Engineer: A tryptophan on one strand of this phage protein lies within reach of the binder, with a long target helix nearby. Our design is a 78-residue minibinder with two helices.

Target: MKIKVWTDSNNRLLNWAYADENRPVGPTDEGFEVIEVDDAVGLYENHASVIDGQVVPDTGYDPDTASPTPEPSEADLANAETMKTVASLTVSNAALIKQVATLTKEAKS

Starting binder: MSEEEEEEELERKERIAYELIEAFERVVKEFREVERILRGKDPEAHRKYERFADRLQFYNRRMVDFFERFLKRRERER

Analyst: Every structure and binding effect here is a computed estimate, and would take experiments to confirm. Each round is compared with the reference, the best design so far.

Engineer: Round one is R69N+R73W, on the second helix. R69 hydrogen-bonds to the backbone of target P68, and R73 rests on target T69. What happens?

Analyst: The calculation has no real preference, so the start remains the reference. N69 takes over the contact with target T69, while W73 finds no steady partner. Neither arginine seems essential.

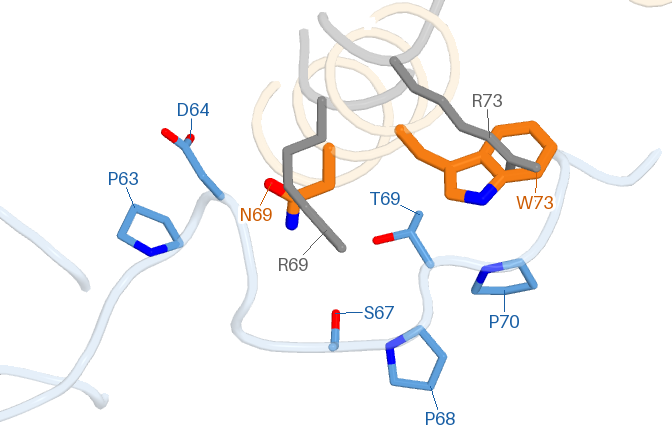
R69N+R73W near target P68 and T69, with old side chains in gray, new ones in orange and target residues in blue. In every panel, a dashed line is a polar contact in that particular model; the description keeps to bonds found in a majority of the models.

Engineer: What about V27A, on the first helix? The valine sits against target A87 and T90.

Analyst: It comes out about level. Alanine reaches both residues too, which suggests a smaller side chain suffices here.

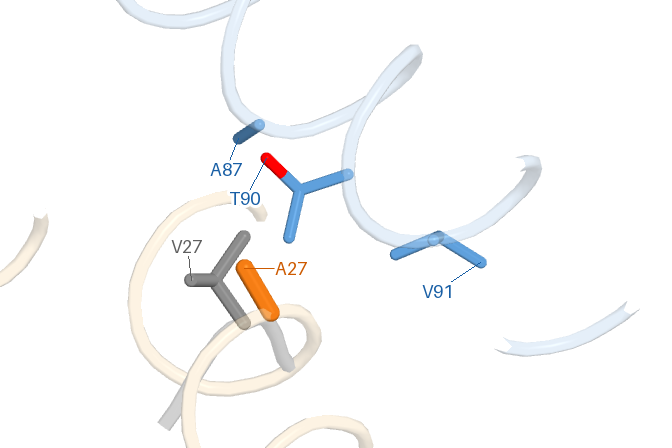
V27A beside target A87, T90 and V91.

Engineer: E19 forms a salt bridge with target K84 but also lies near the like charge of target E81. How does E19Q fare?

Analyst: It is neither favored nor disfavored. Glutamine still lies against target K84 and hydrogen-bonds to it. Losing an attraction and a repulsion together may cancel out.

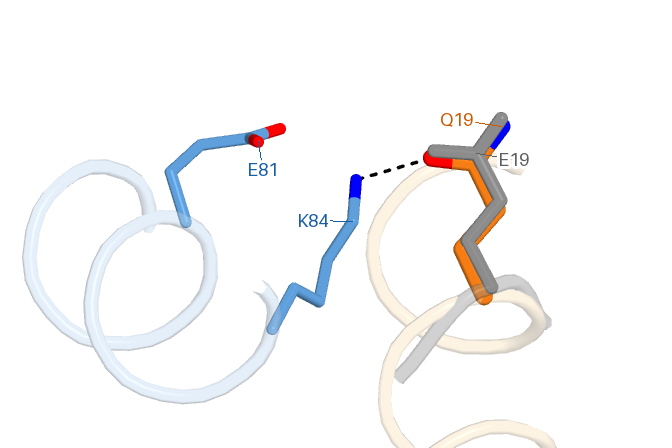
E19Q with target E81 and K84.

Engineer: Next is E50K+F58E, on the second helix. E50 pairs with target K4 and R23, though it is near the acidic target E30. F58 lies on target W6, N15 and W16.

Analyst: The calculation strongly disfavors the pair. Neither new residue keeps a steady contact. Lysine would face positive charges, and glutamate is a poor substitute for a ring among tryptophans. Either could explain the drop, and this round cannot separate them.

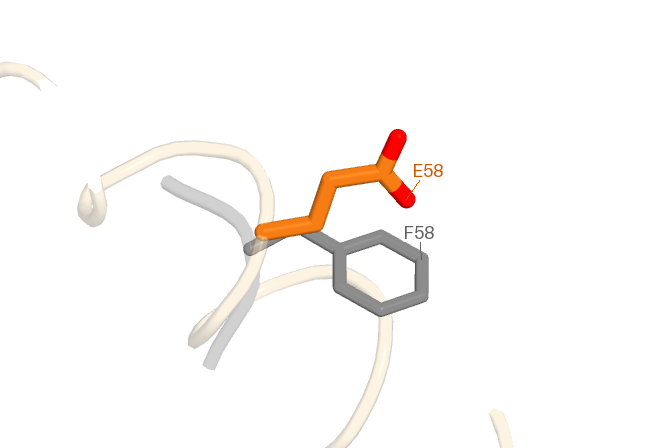
F58E, with the old binder overlaid on the new pose and no target residue near enough to draw.

Engineer: And A23V? That alanine only grazes target K84 and A87.

Analyst: The prediction hardly moves. Valine settles against target A87, but binder V27 loses target T90, so the added bulk may just redistribute the packing.

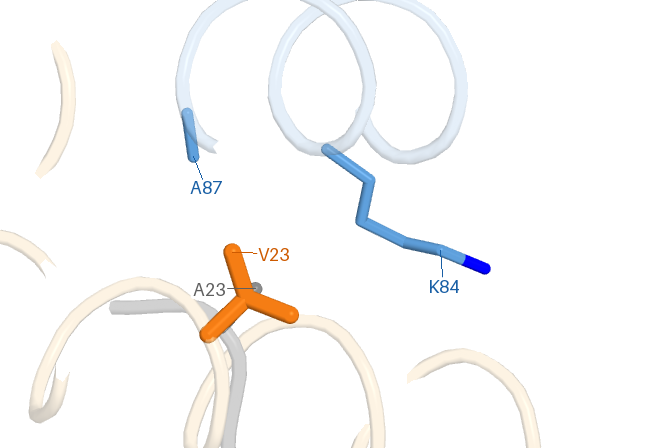
A23V next to target K84 and A87.

Engineer: Now R36E+K41V, toward the end of the first helix. R36 brushes target D20, and K41 has no steady partner.

Analyst: This pair is favored by the calculation and becomes the reference. V41 packs against target T104 and K105, and its backbone hydrogen-bonds to target K108. E36 touches target D20 despite their like charges. Replacing a lysine near target lysines and extending the packing is a plausible source of the gain, but neither swap appears alone.

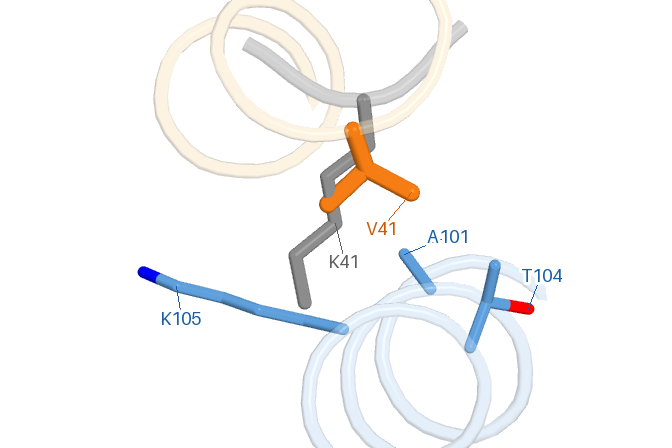
K41V with target A101, T104 and K105.

Engineer: Binder E30 lies across target V91 and A94 and forms a salt bridge with target K98. What does E30N do?

Analyst: The calculation disfavors it. Asparagine keeps both packing contacts but loses the salt bridge, and binder R26 slips off target V91. The position probably needs glutamate's charge and reach.

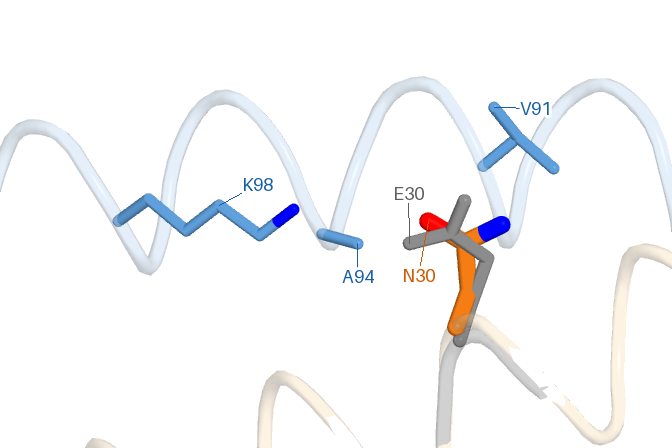
E30N facing target V91, A94 and K98.

Engineer: What about R26S, given that the arginine leans on target V91?

Analyst: That makes little difference. Serine scarcely reaches the valine, so this contact appears dispensable.

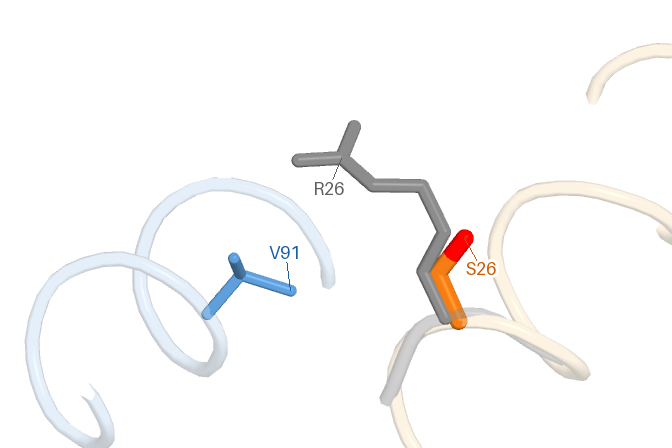
R26S beside target V91.

Engineer: K13 has a salt bridge to target E71, a hydrogen bond to the backbone of target P72, and packing against both and target L77. How does K13Y compare?

Analyst: The calculation rates it about even. Tyrosine keeps only target L77, and binder L10 loses target E71. The contacts don't explain why these losses cost so little.

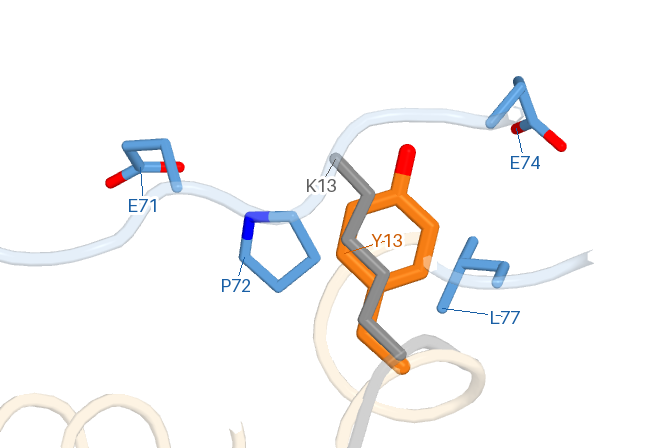
K13Y among target E71, P72, E74 and L77.

Engineer: F31Y adds a hydroxyl to a ring that rests on target T90. Where does that land?

Analyst: It is disfavored. Tyrosine still touches target T90, so the contacts offer no clear cause. Possibly the hydroxyl enters a greasy space without a hydrogen-bond partner.

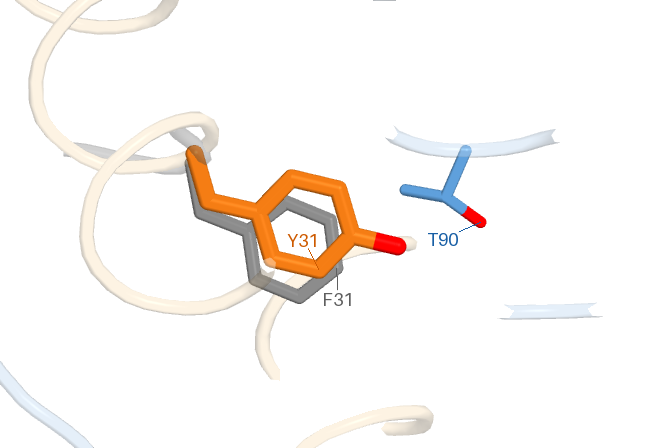
F31Y against target T90.

Engineer: Then L38M, where the leucine touches target I97?

Analyst: Neither version is preferred. Methionine meets target A101 instead, and binder F31 picks up target A94 and I97, while a few contacts elsewhere lapse. It looks like an even exchange of hydrophobic packing.

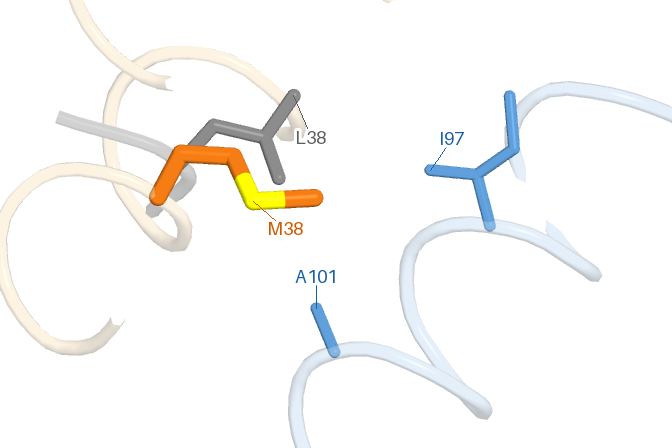
L38M near target I97 and A101.

Engineer: M63P puts a proline in the second helix. The methionine covers target N79, A80 and M83.

Analyst: The calculation favors it, and it joins the reference. The proline touches only target M83, while binder L56 gains target T90 and binder R39 gains target N22. Some like-charge approaches also disappear. Proline usually strains a helix, so a local bend might seat this one better, though that is an inference.

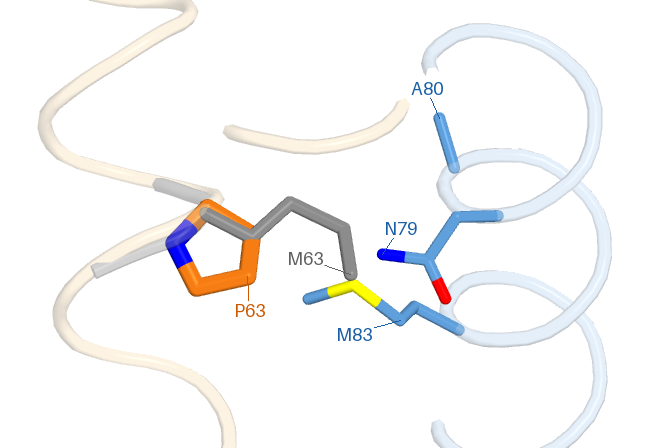
M63P with target N79, A80 and M83.

Engineer: What about E9K+R12K, early in the first helix? E9 sits near the like charge of target E74, and R12 forms a salt bridge with that residue.

Analyst: The result is essentially unchanged. Neither lysine makes a steady contact. The lost repulsion may offset the lost attraction, or this edge may simply matter little.

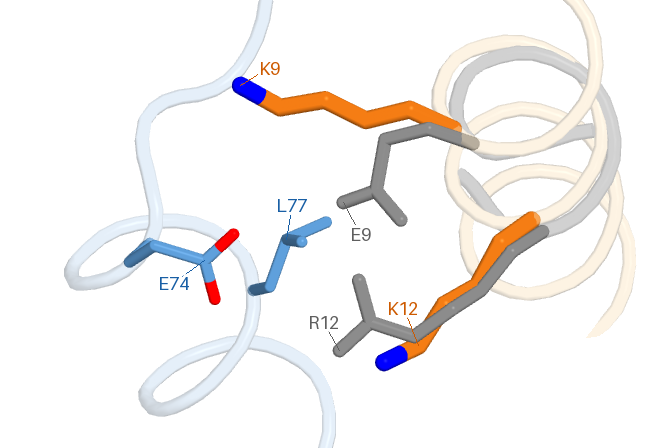
E9K+R12K near target E74 and L77.

Engineer: E35 also lies near a like charge, target D20. How does E35G do?

Analyst: That swap is disfavored by the calculation. Glycine has no steady contact, and packing shifts along the helix, with binder V28 losing target Y18 and binder V34 losing target A94. Glycine tends to loosen helices, which may outweigh the relief from repulsion.

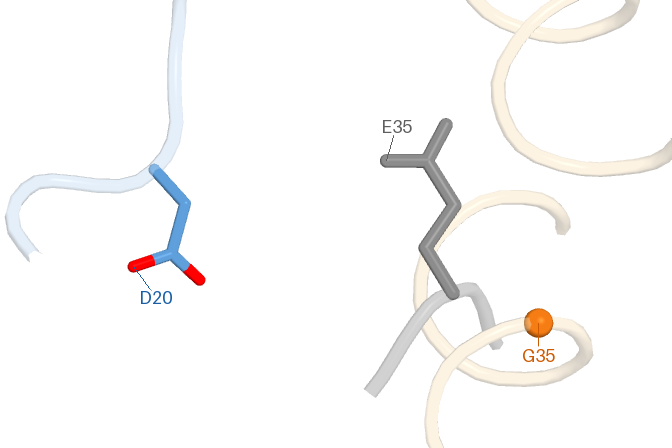
E35G near target D20.

Engineer: R61 packs against target W16 and E45, hydrogen-bonding to the backbone of the first and forming a salt bridge with the second. What of R61W?

Analyst: It is heavily disfavored. Tryptophan gives up those partners and lies against target M83 instead. Arginine offers length, positive charge and hydrogen-bond donors together, a combination the ring probably cannot replace.

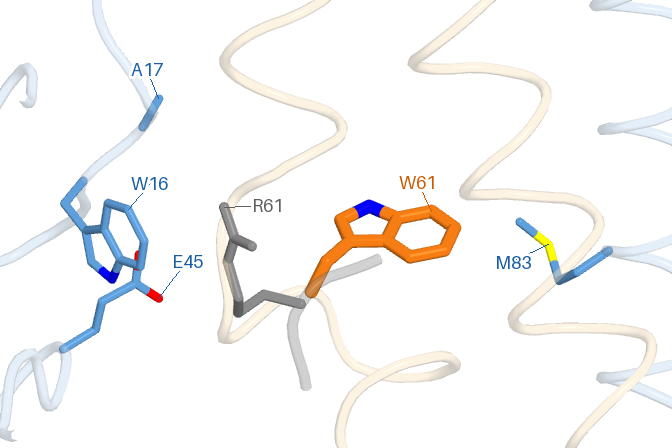
R61W with target W16, A17, E45 and M83.

Engineer: D54 forms a salt bridge with target K4 and touches target W6 and A17. What does D54N bring?

Analyst: The calculation favors the amide, so the reference now carries it too. N54 hydrogen-bonds to target K4 and stays on target W6, while binder E35 gains a salt bridge to that lysine. A neutral group may be easier to bury beside the tryptophan, with the charge pairing supplied from elsewhere.

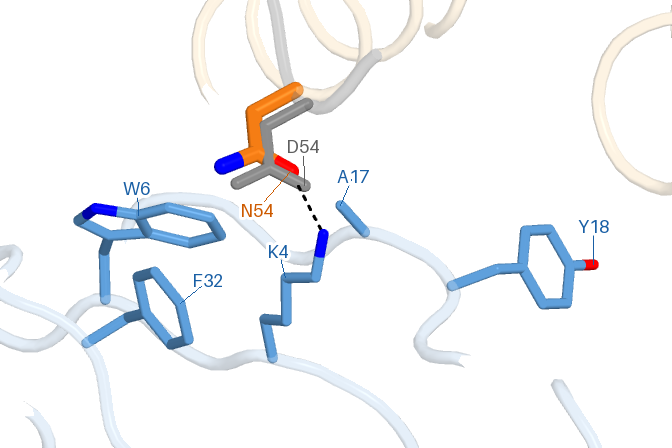
D54N among target K4, W6, A17, Y18 and F32.

Engineer: Q57 rests on target A17 and hydrogen-bonds to the backbone of target Y18. How is Q57M received?

Analyst: It is disfavored by a wide margin. Methionine holds no steady contact, and binder V28 and R32 both leave target Y18. Although similar in size, it lacks the amide that likely anchors the binder to this strand.

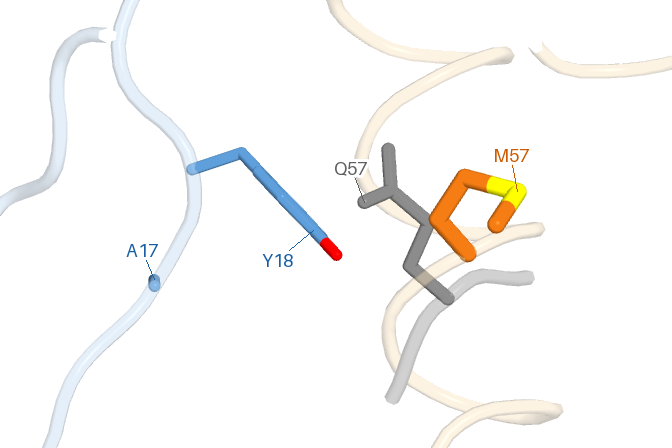
Q57M beside target A17 and Y18.

Engineer: And V28A+Q57K? V28 touches target Y18, and Q57 has the same packing and backbone bond as before.

Analyst: The calculation strongly disfavors this combination. A28 loses its contact, and K57 lies against target Y18 without the backbone bond. Both replacements for glutamine lose that bond, which suggests a shared cause, but the contribution of V28A remains unknown.

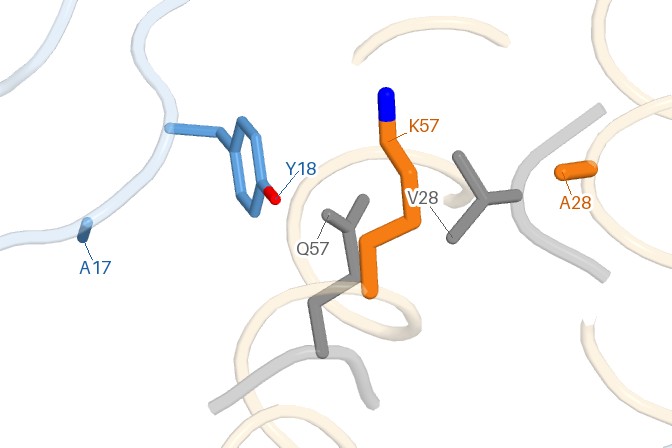
V28A+Q57K near target A17 and Y18.

Engineer: Which design comes out best overall?

Analyst: The one carrying R36E+K41V+D54N+M63P. The calculation favors it greatly over the start, and its predicted interface is confident.

Final binder: MSEEEEEEELERKERIAYELIEAFERVVKEFREVEEILRGVDPEAHRKYERFANRLQFYNRRPVDFFERFLKRRERER

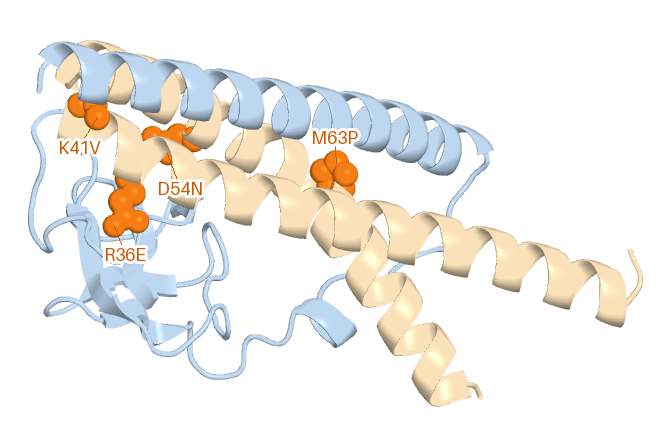
The final complex, with the target pale blue, the binder pale orange and side chains that differ from the start as orange spheres.

Engineer: So what does this target want from a binder?

Analyst: Along the target's strands, the predictions favor specific polar side chains: glutamine at binder 57 for the backbone of target Y18, arginine at 61 for target W16 and E45, and asparagine at 54 beside target K4 and W6. They also support keeping binder E50 and F58, though that evidence comes from changing both together.

Along the target's long helix, they favor glutamate at binder 30 for target K98, phenylalanine at 31 against target T90, and proline at 63 by target M83. Valine at 41, near target T104 and K105, is favored in company with glutamate at 36. Binder positions 9, 12, 13, 19, 23, 26, 27, 38, 69 and 73 tolerate the swaps tried.

The predictions argue against glycine at binder 35, a hydroxyl on the ring at 31, and above all giving up the backbone hydrogen bonds from 57 and 61 for hydrophobic side chains.